Side-chain changes in a minibinder for a cobalt-precorrin methyltransferase

The surface covered by this binder combines methionine-rich strands, parts of neighboring helices, and loops bearing several positively charged side chains. It belongs to cobalt-precorrin-5B (C(1))-methyltransferase from Actinomadura. All structures and effects on binding described here are computed rather than measured, and reflect how a predicted interface was judged.

Target sequence: MTTEDRTLVMYGGGAREAARRMLPKLPEECFIPIAPERLPDAAGDGIAQVVMVSGMDEQAAFLGGATGLLESVTLDMDCGPALAGRVARAAAVRDVYDLWDAAGKLGPCGRELCRRTAGELERRTAGKAGPVAAQVVLLDATGERMVGMYGRMAR

Starting minibinder, 66 residues: MLFLFYIFEFESERKDLPGLFEEIIASFWDVDYDEFIEFLEKNIDDQSPKAKRVAKKFIKFLKKKL

Predicted complex (target, then binder):
């Protein structure tokens, strides 16, 4: 109950309803569009848990990366140089989703992307009062289904 | 871990529940098995029948690992 009162949920474009379905006990005021500027002050504002619910595009952008970042995820999850090469040459981040999915690697690669996003969320909330515990959900291309997750629970 | 009962309801018909359970454990790496069990038991009574059924299986799975 107290965690529900101290949770900030940031949702990607088109993801508000998915986020609300996944966290139905949280009041509407907990949900905002992705707003990285809120992160340095989150712990000082009383937030104990930050949650990001977003597609691959938003997570890659949040991490300051594109297909090169996703190539590194692909290599780190031991998906092989052929898949990593195709990821590196992809025209858009959406194409990487399809490459991972077709190769049966969406699970491990999606989890690793979420791990990096969660780490960056916690890094940006680090300070006297933080870091705030982060959880991350990766959505499919439609923005309707969860295909990956990573995070830790606020205590 | 706010998502767990949503996952259980949405995935309630999944044939490979042990695989799902291992993925959850990997995804919430800083939560030990006792913490999972405590969270599940504290919150399970408020959940739908489908989510309860899967959560009970997860609790049993976790207890076997202890």

The binder's first helix lies against target R21, M22, L23, M146 and M149. Its second helix and the following loop run past target R111 and along the segment from M149 to R155, while its third helix supplies acidic partners for target K25 and R155. Each variant is made from, and compared with, the best design so far, called the template. The starting design is the first template.

The thing to know about D30→E is that it leaves the predicted interaction with the target about the same. In the loop after helix 2, aspartate rests against target R152 and engages R155 through a salt bridge and a backbone hydrogen bond. Glutamate, one carbon longer, forms a salt bridge with R152 instead. Several nearby contacts also lapse, but exchanging one arginine partner for another apparently costs little. The template keeps D30.

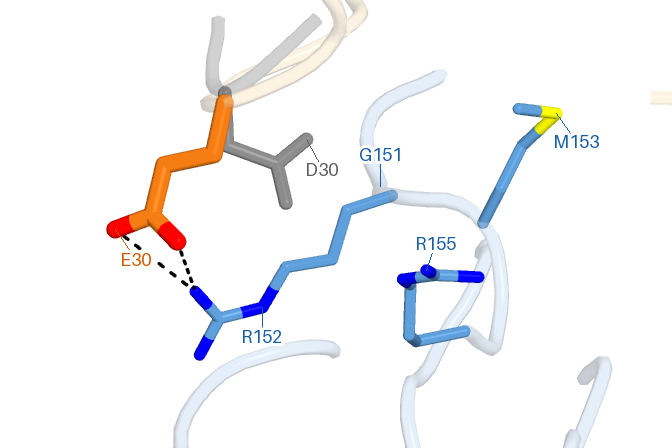
D30→E near target R152 and R155, with the old side chain gray, the new one orange and target residues blue. In every panel, a dashed line is a polar contact in that particular model; some don't hold up in repeat predictions, and the text doesn't count them.

Provided Y6→L is present, the binder's hold on the target is expected to loosen. The tyrosine, on helix 1, lies against target R21 and M22. The leucine variant cannot be placed reliably on the target, so there are no new contacts to explain the decline. Y6 stays.

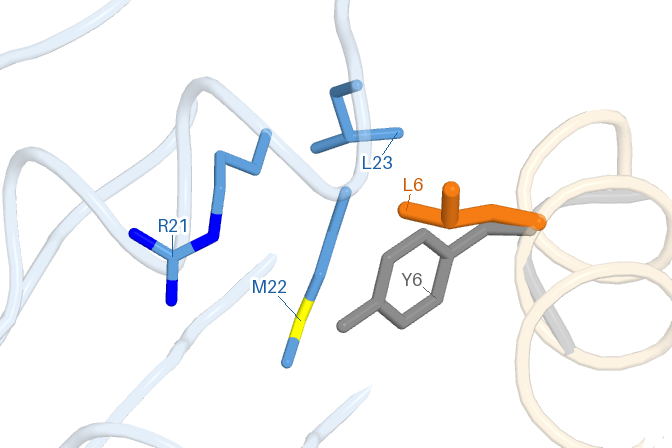
Y6→L beside target R21, M22 and L23, with the variant laid onto the template's pose.

In this binder, I24→V does not appreciably alter predicted binding. Isoleucine on helix 2 touches target M149, and so does valine. Both are branched and nonpolar, and the carbon that distinguishes them seems dispensable here. The template retains I24.

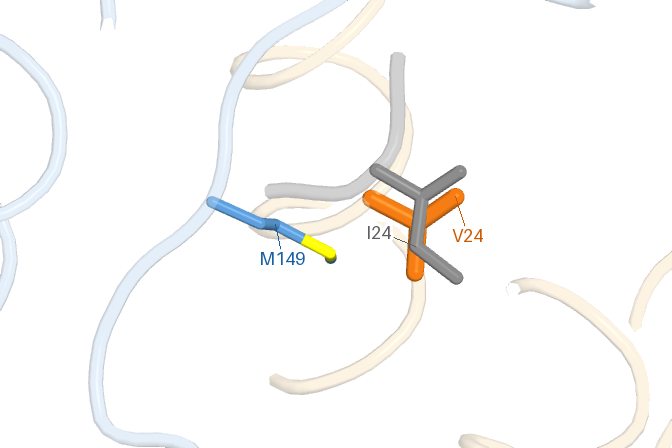
I24→V next to target M149.

Next is the binder carrying S27→Y and F28→Q, which is predicted to underperform the template in binding the target. Binder S27, at the end of helix 2, hydrogen-bonds to the backbone of target M149, while its own backbone pairs with that of G151. The adjacent loop residue F28 covers target Q135, M149 and G151. The variant has no dependable modelled placement. A bulky tyrosine could crowd the strand, and glutamine lacks a ring to cover it, but the effects cannot be separated. Neither mutation is kept.

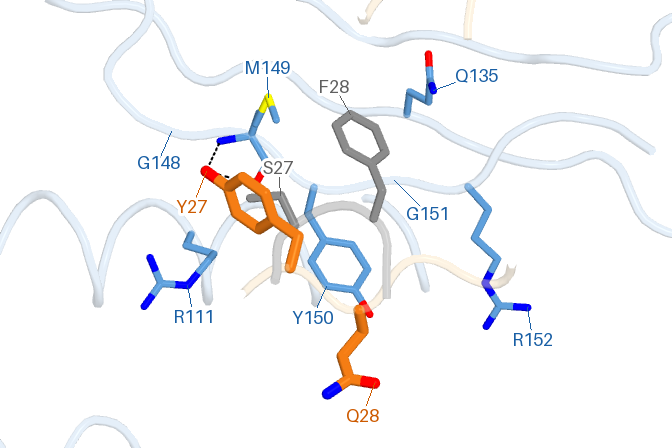
S27→Y and F28→Q among target R111, Q135, M149, Y150 and G151.

The thing to know about F10→Q is that it greatly strengthens the predicted interaction. Phenylalanine on helix 1 only grazes target R145. Glutamine settles against that arginine and hydrogen-bonds to the backbone of target M146. Elsewhere, binder Y6 gains contact with target M146, and binder V31 with target M153. The likely lesson is that an accessible backbone group is better served by a flexible amide than by a nonpolar ring. This variant becomes the template.

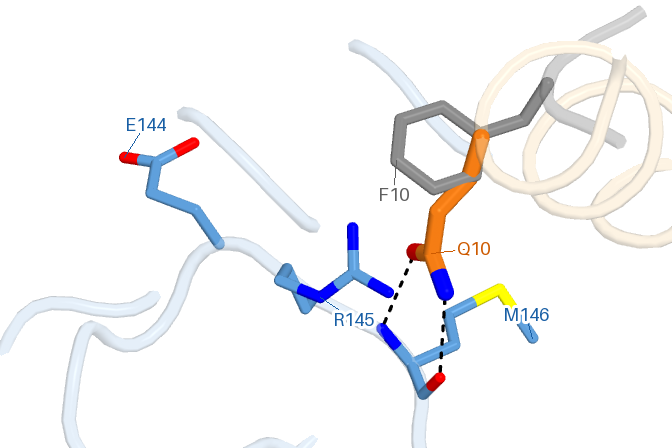
F10→Q beside target E144, R145 and M146.

With S27→N present, the binder's hold is predicted to loosen sharply. Asparagine still touches target M149, preserves the backbone pairing with G151 and even reaches R111, but serine's hydrogen bond to the M149 backbone is gone. Binder A26 also loses contact with target R111. Polarity alone appears insufficient, probably because the bonding group must sit at the right distance from the strand. Serine is retained.

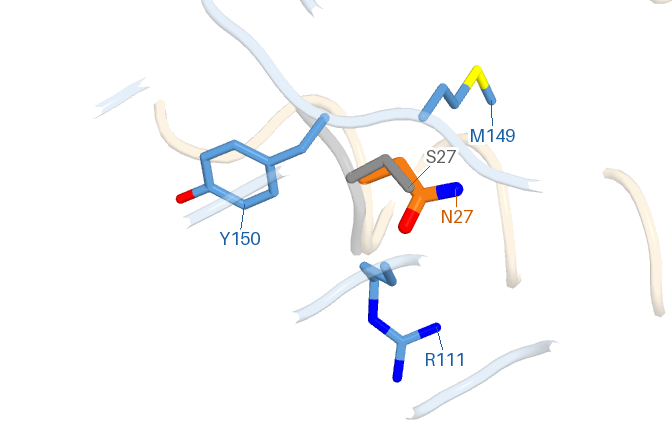
S27→N with target R111, M149 and Y150.

In this binder, V31→F reduces predicted binding. The loop valine leans on target M153, whereas phenylalanine finds no consistent partner. Neighboring contacts are reshuffled: binder W29 gains a backbone pairing with target G151 but loses its hydrogen bond to Y150, and binder F28 parts from target Q135. The larger side chain may be unsettling the loop, and the template keeps V31.

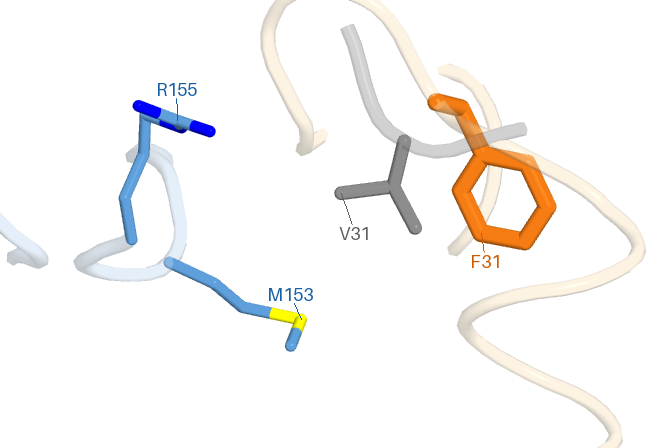
V31→F near target M153 and R155.

Consider the binder carrying S27→D, which falls far short of the template in predicted binding. No trustworthy bound arrangement emerges to compare with serine's contacts at target M149 and G151. One plausible reason is that a charged aspartate side chain cannot donate a hydrogen bond as a hydroxyl can, and is costly to remove from water. S27 remains.

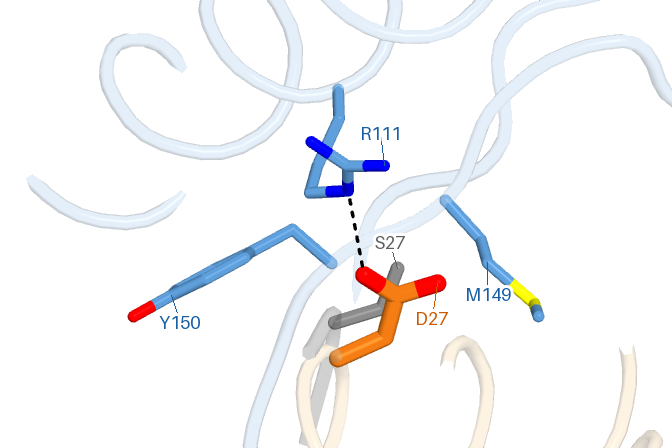
S27→D with target R111, M149 and Y150.

The point to note about I7→Y is that it strengthens the modelled interaction. On helix 1, both residues contact target M146 and M149. With tyrosine in place, binder F3 also reaches target V51, although binder I24 loses touch with target M149. Flexible, sulfur-containing methionines often fit well against aromatic rings, which may explain a gain made with the same partners. Y7 joins Q10 in the template.

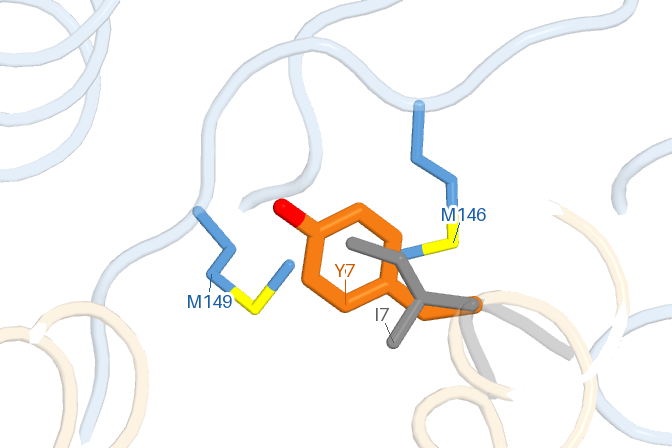
I7→Y against target M146 and M149.

Provided W29→P and F39→M are both present, the binder's hold is expected to tighten. In the loop, tryptophan touches and hydrogen-bonds to target Y150; proline keeps only the packing. Binder position 39, on helix 3, has no persistent target contact as either residue, and binder F3 loses a backbone hydrogen bond with target M22. The contacts therefore do not explain the improvement. Proline might stiffen the loop, or methionine might adjust the binder's own packing, but neither is tested alone. Both enter the template.

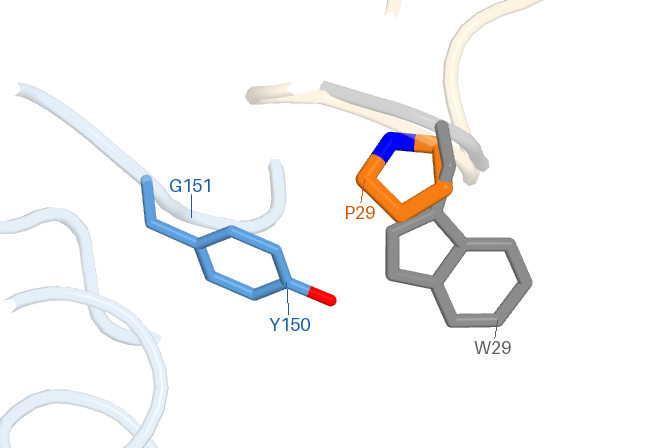
W29→P beside target Y150 and G151.

In this updated binder, D30→E again makes little difference to predicted binding. Both acids rest against target R152 and form a salt bridge with it, although the glutamate variant lacks the backbone hydrogen bond to R155. The two tests suggest that either length of acid suits this arginine-bearing loop. D30 is left in place.

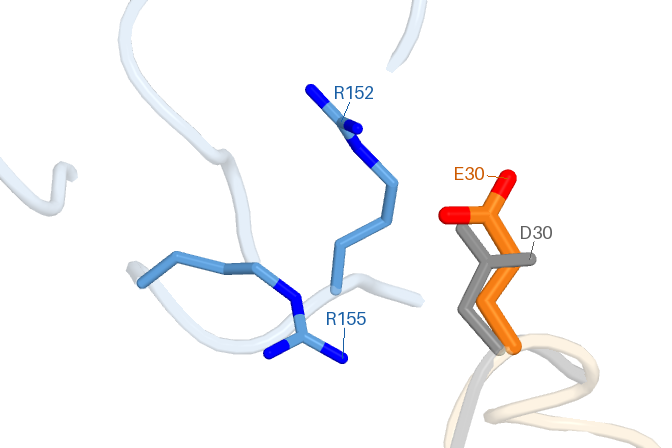
D30→E with target R152 and R155.

Next is the binder carrying Y6→A, which roughly matches the template in predicted binding. By now the tyrosine contacts target R21, M22 and M146 and hydrogen-bonds to the backbone of E144. Alanine touches only M22, and binder E23 loses its salt bridge to target R111. The contacts do not reveal why so much can be given up, but the result argues against blaming the earlier leucine outcome simply on a missing ring. The template keeps Y6.

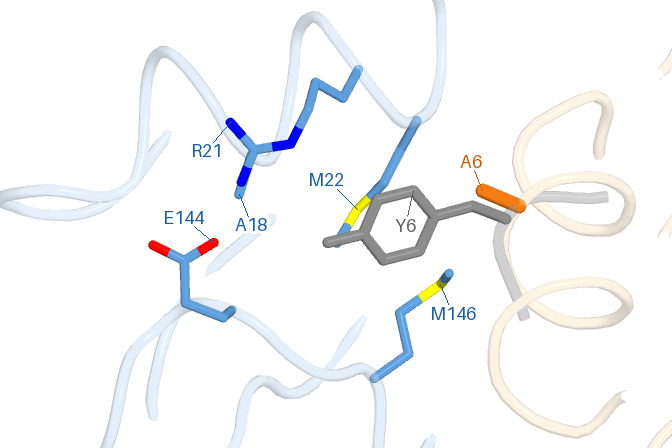
Y6→A among target A18, R21, M22, E144 and M146.

The thing to know about F3→Y is that it leaves the computed interaction essentially alone. This helix 1 phenylalanine nestles among target M22, V51, Q135, V137, M146 and M149. Tyrosine occupies much the same site, giving up V51 and M149 while adding L23 and a hydrogen bond to Q135. Gains and losses appear to balance, and F3 stays.

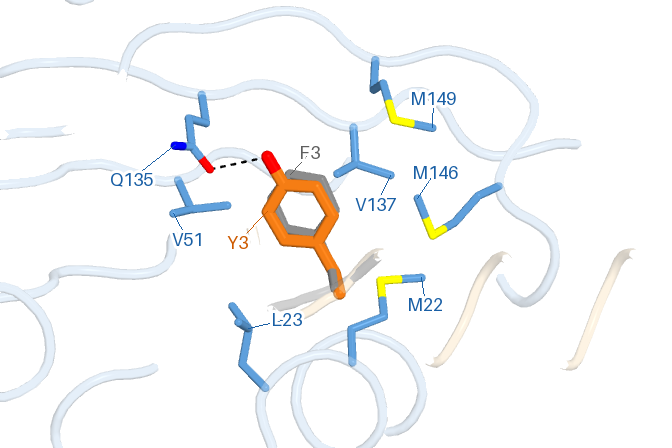
F3→Y among target M22, L23, V51, Q135, V137, M146 and M149.

With L2→E present, the binder's hold is predicted to stay much as it is. Leucine, at the start of helix 1, merely brushes target M22 and L23. Glutamate forms a salt bridge with target K25, while binder F3 loses contact with target M149. Charge pairs at an interface's edge compete with water, which may limit the return. The mutation is not carried forward.

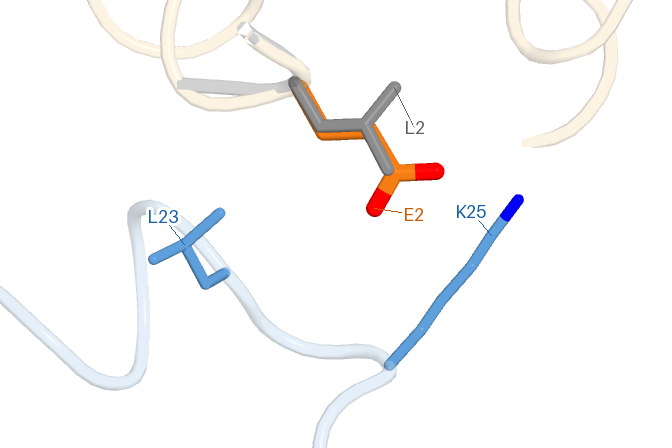
L2→E near target L23 and K25.

In this binder, F28→L reduces predicted binding. The loop phenylalanine spans target Q135, M149 and G151, whereas leucine scarcely reaches G151. Nearby, binder D30 loses its packing against target R152 and its backbone hydrogen bond to R155. Since glycine has no side chain, a broad, flat ring probably covers this stretch of strand better than a branched group can. F28 is retained.

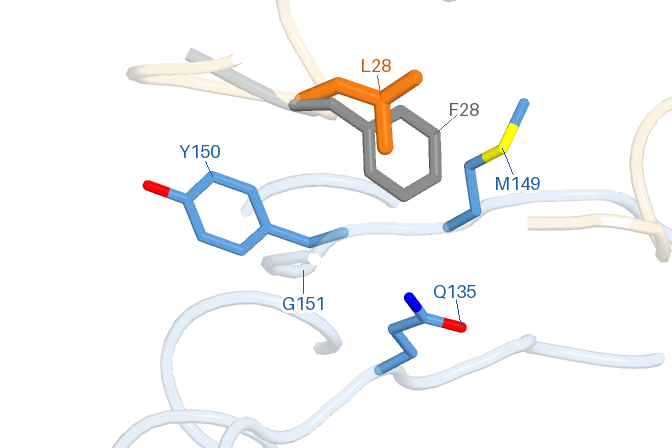
F28→L over target Q135, M149, Y150 and G151.

Consider the binder carrying L4→F and Y6→L, which is predicted to bind less well than the template. On helix 1, L4 rests on target M149, but phenylalanine only skims M149 and M153. Leucine at binder position 6 preserves the packing against target R21, M22 and M146 without the hydrogen bond to the E144 backbone. Contacts gained near the binder's amino terminus evidently do not compensate. Y6→L was unfavorable alone in an earlier template, so L4→F cannot be assigned a cost of its own. Neither is adopted.

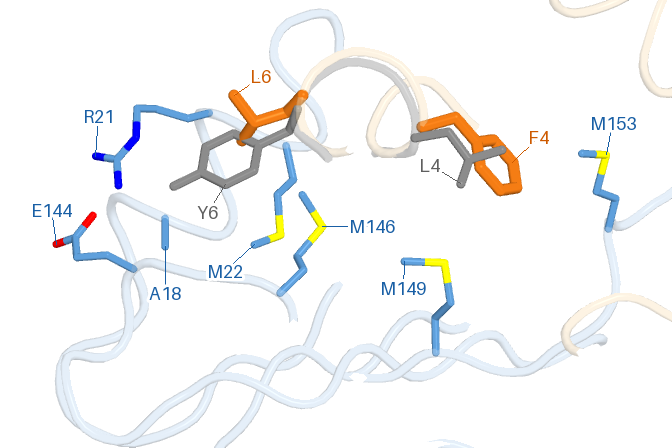
L4→F and Y6→L with target R21, M22, E144, M146, M149 and M153.

The point to note about E23→M is that it leaves the predicted interaction about where it was. Glutamate on helix 2 forms a salt bridge with target R111, while the uncharged methionine makes only glancing contact with it. This charge pair seems to contribute little on balance. The template keeps E23.

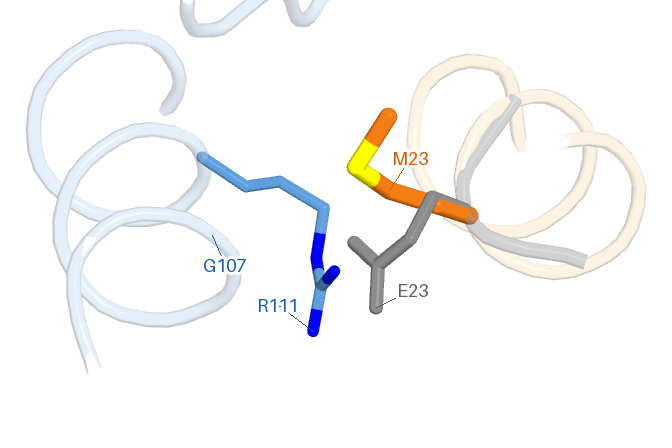
E23→M beside target G107 and R111.

The best design of the series carries I7→Y, F10→Q, W29→P and F39→M. Its interface is modelled with confidence, and its predicted binding ranks far above that of the starting design.

Final sequence: MLFLFYYFEQESERKDLPGLFEEIIASFPDVDYDEFIEMLEKNIDDQSPKAKRVAKKFIKFLKKKL

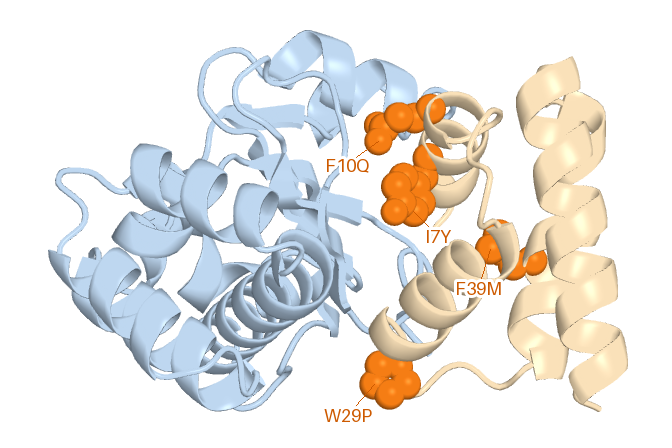
The whole final complex, with the target pale blue, the binder pale orange and the side chains that differ from the start as orange spheres.

Against this target, the predictions favor well-placed hydrogen bonds to the backbone, surrounded by aromatic packing. The largest effects come at binder position 10, where glutamine reaches the backbone of target M146, and position 27, where a small serine reaches that of M149. Tyrosine at binder position 7 suits the same methionines, phenylalanine at 28 covers the strand around target G151, and either phenylalanine or tyrosine at 3 fills the site by target M22 and V137. Valine is preferred to phenylalanine at binder position 31, and proline at 29 with methionine at 39 is favored as a pair.

The predictions are more permissive about charge pairs: either acid serves at binder position 30, and adding a salt bridge at 2 or removing one at 23 changes little. They argue against asparagine or aspartate at 27, leucine at 28, phenylalanine at 10 or 31, and tyrosine at 27 combined with glutamine at 28. Leucine at 6 is also disfavored, even though both tyrosine and alanine are tolerated there.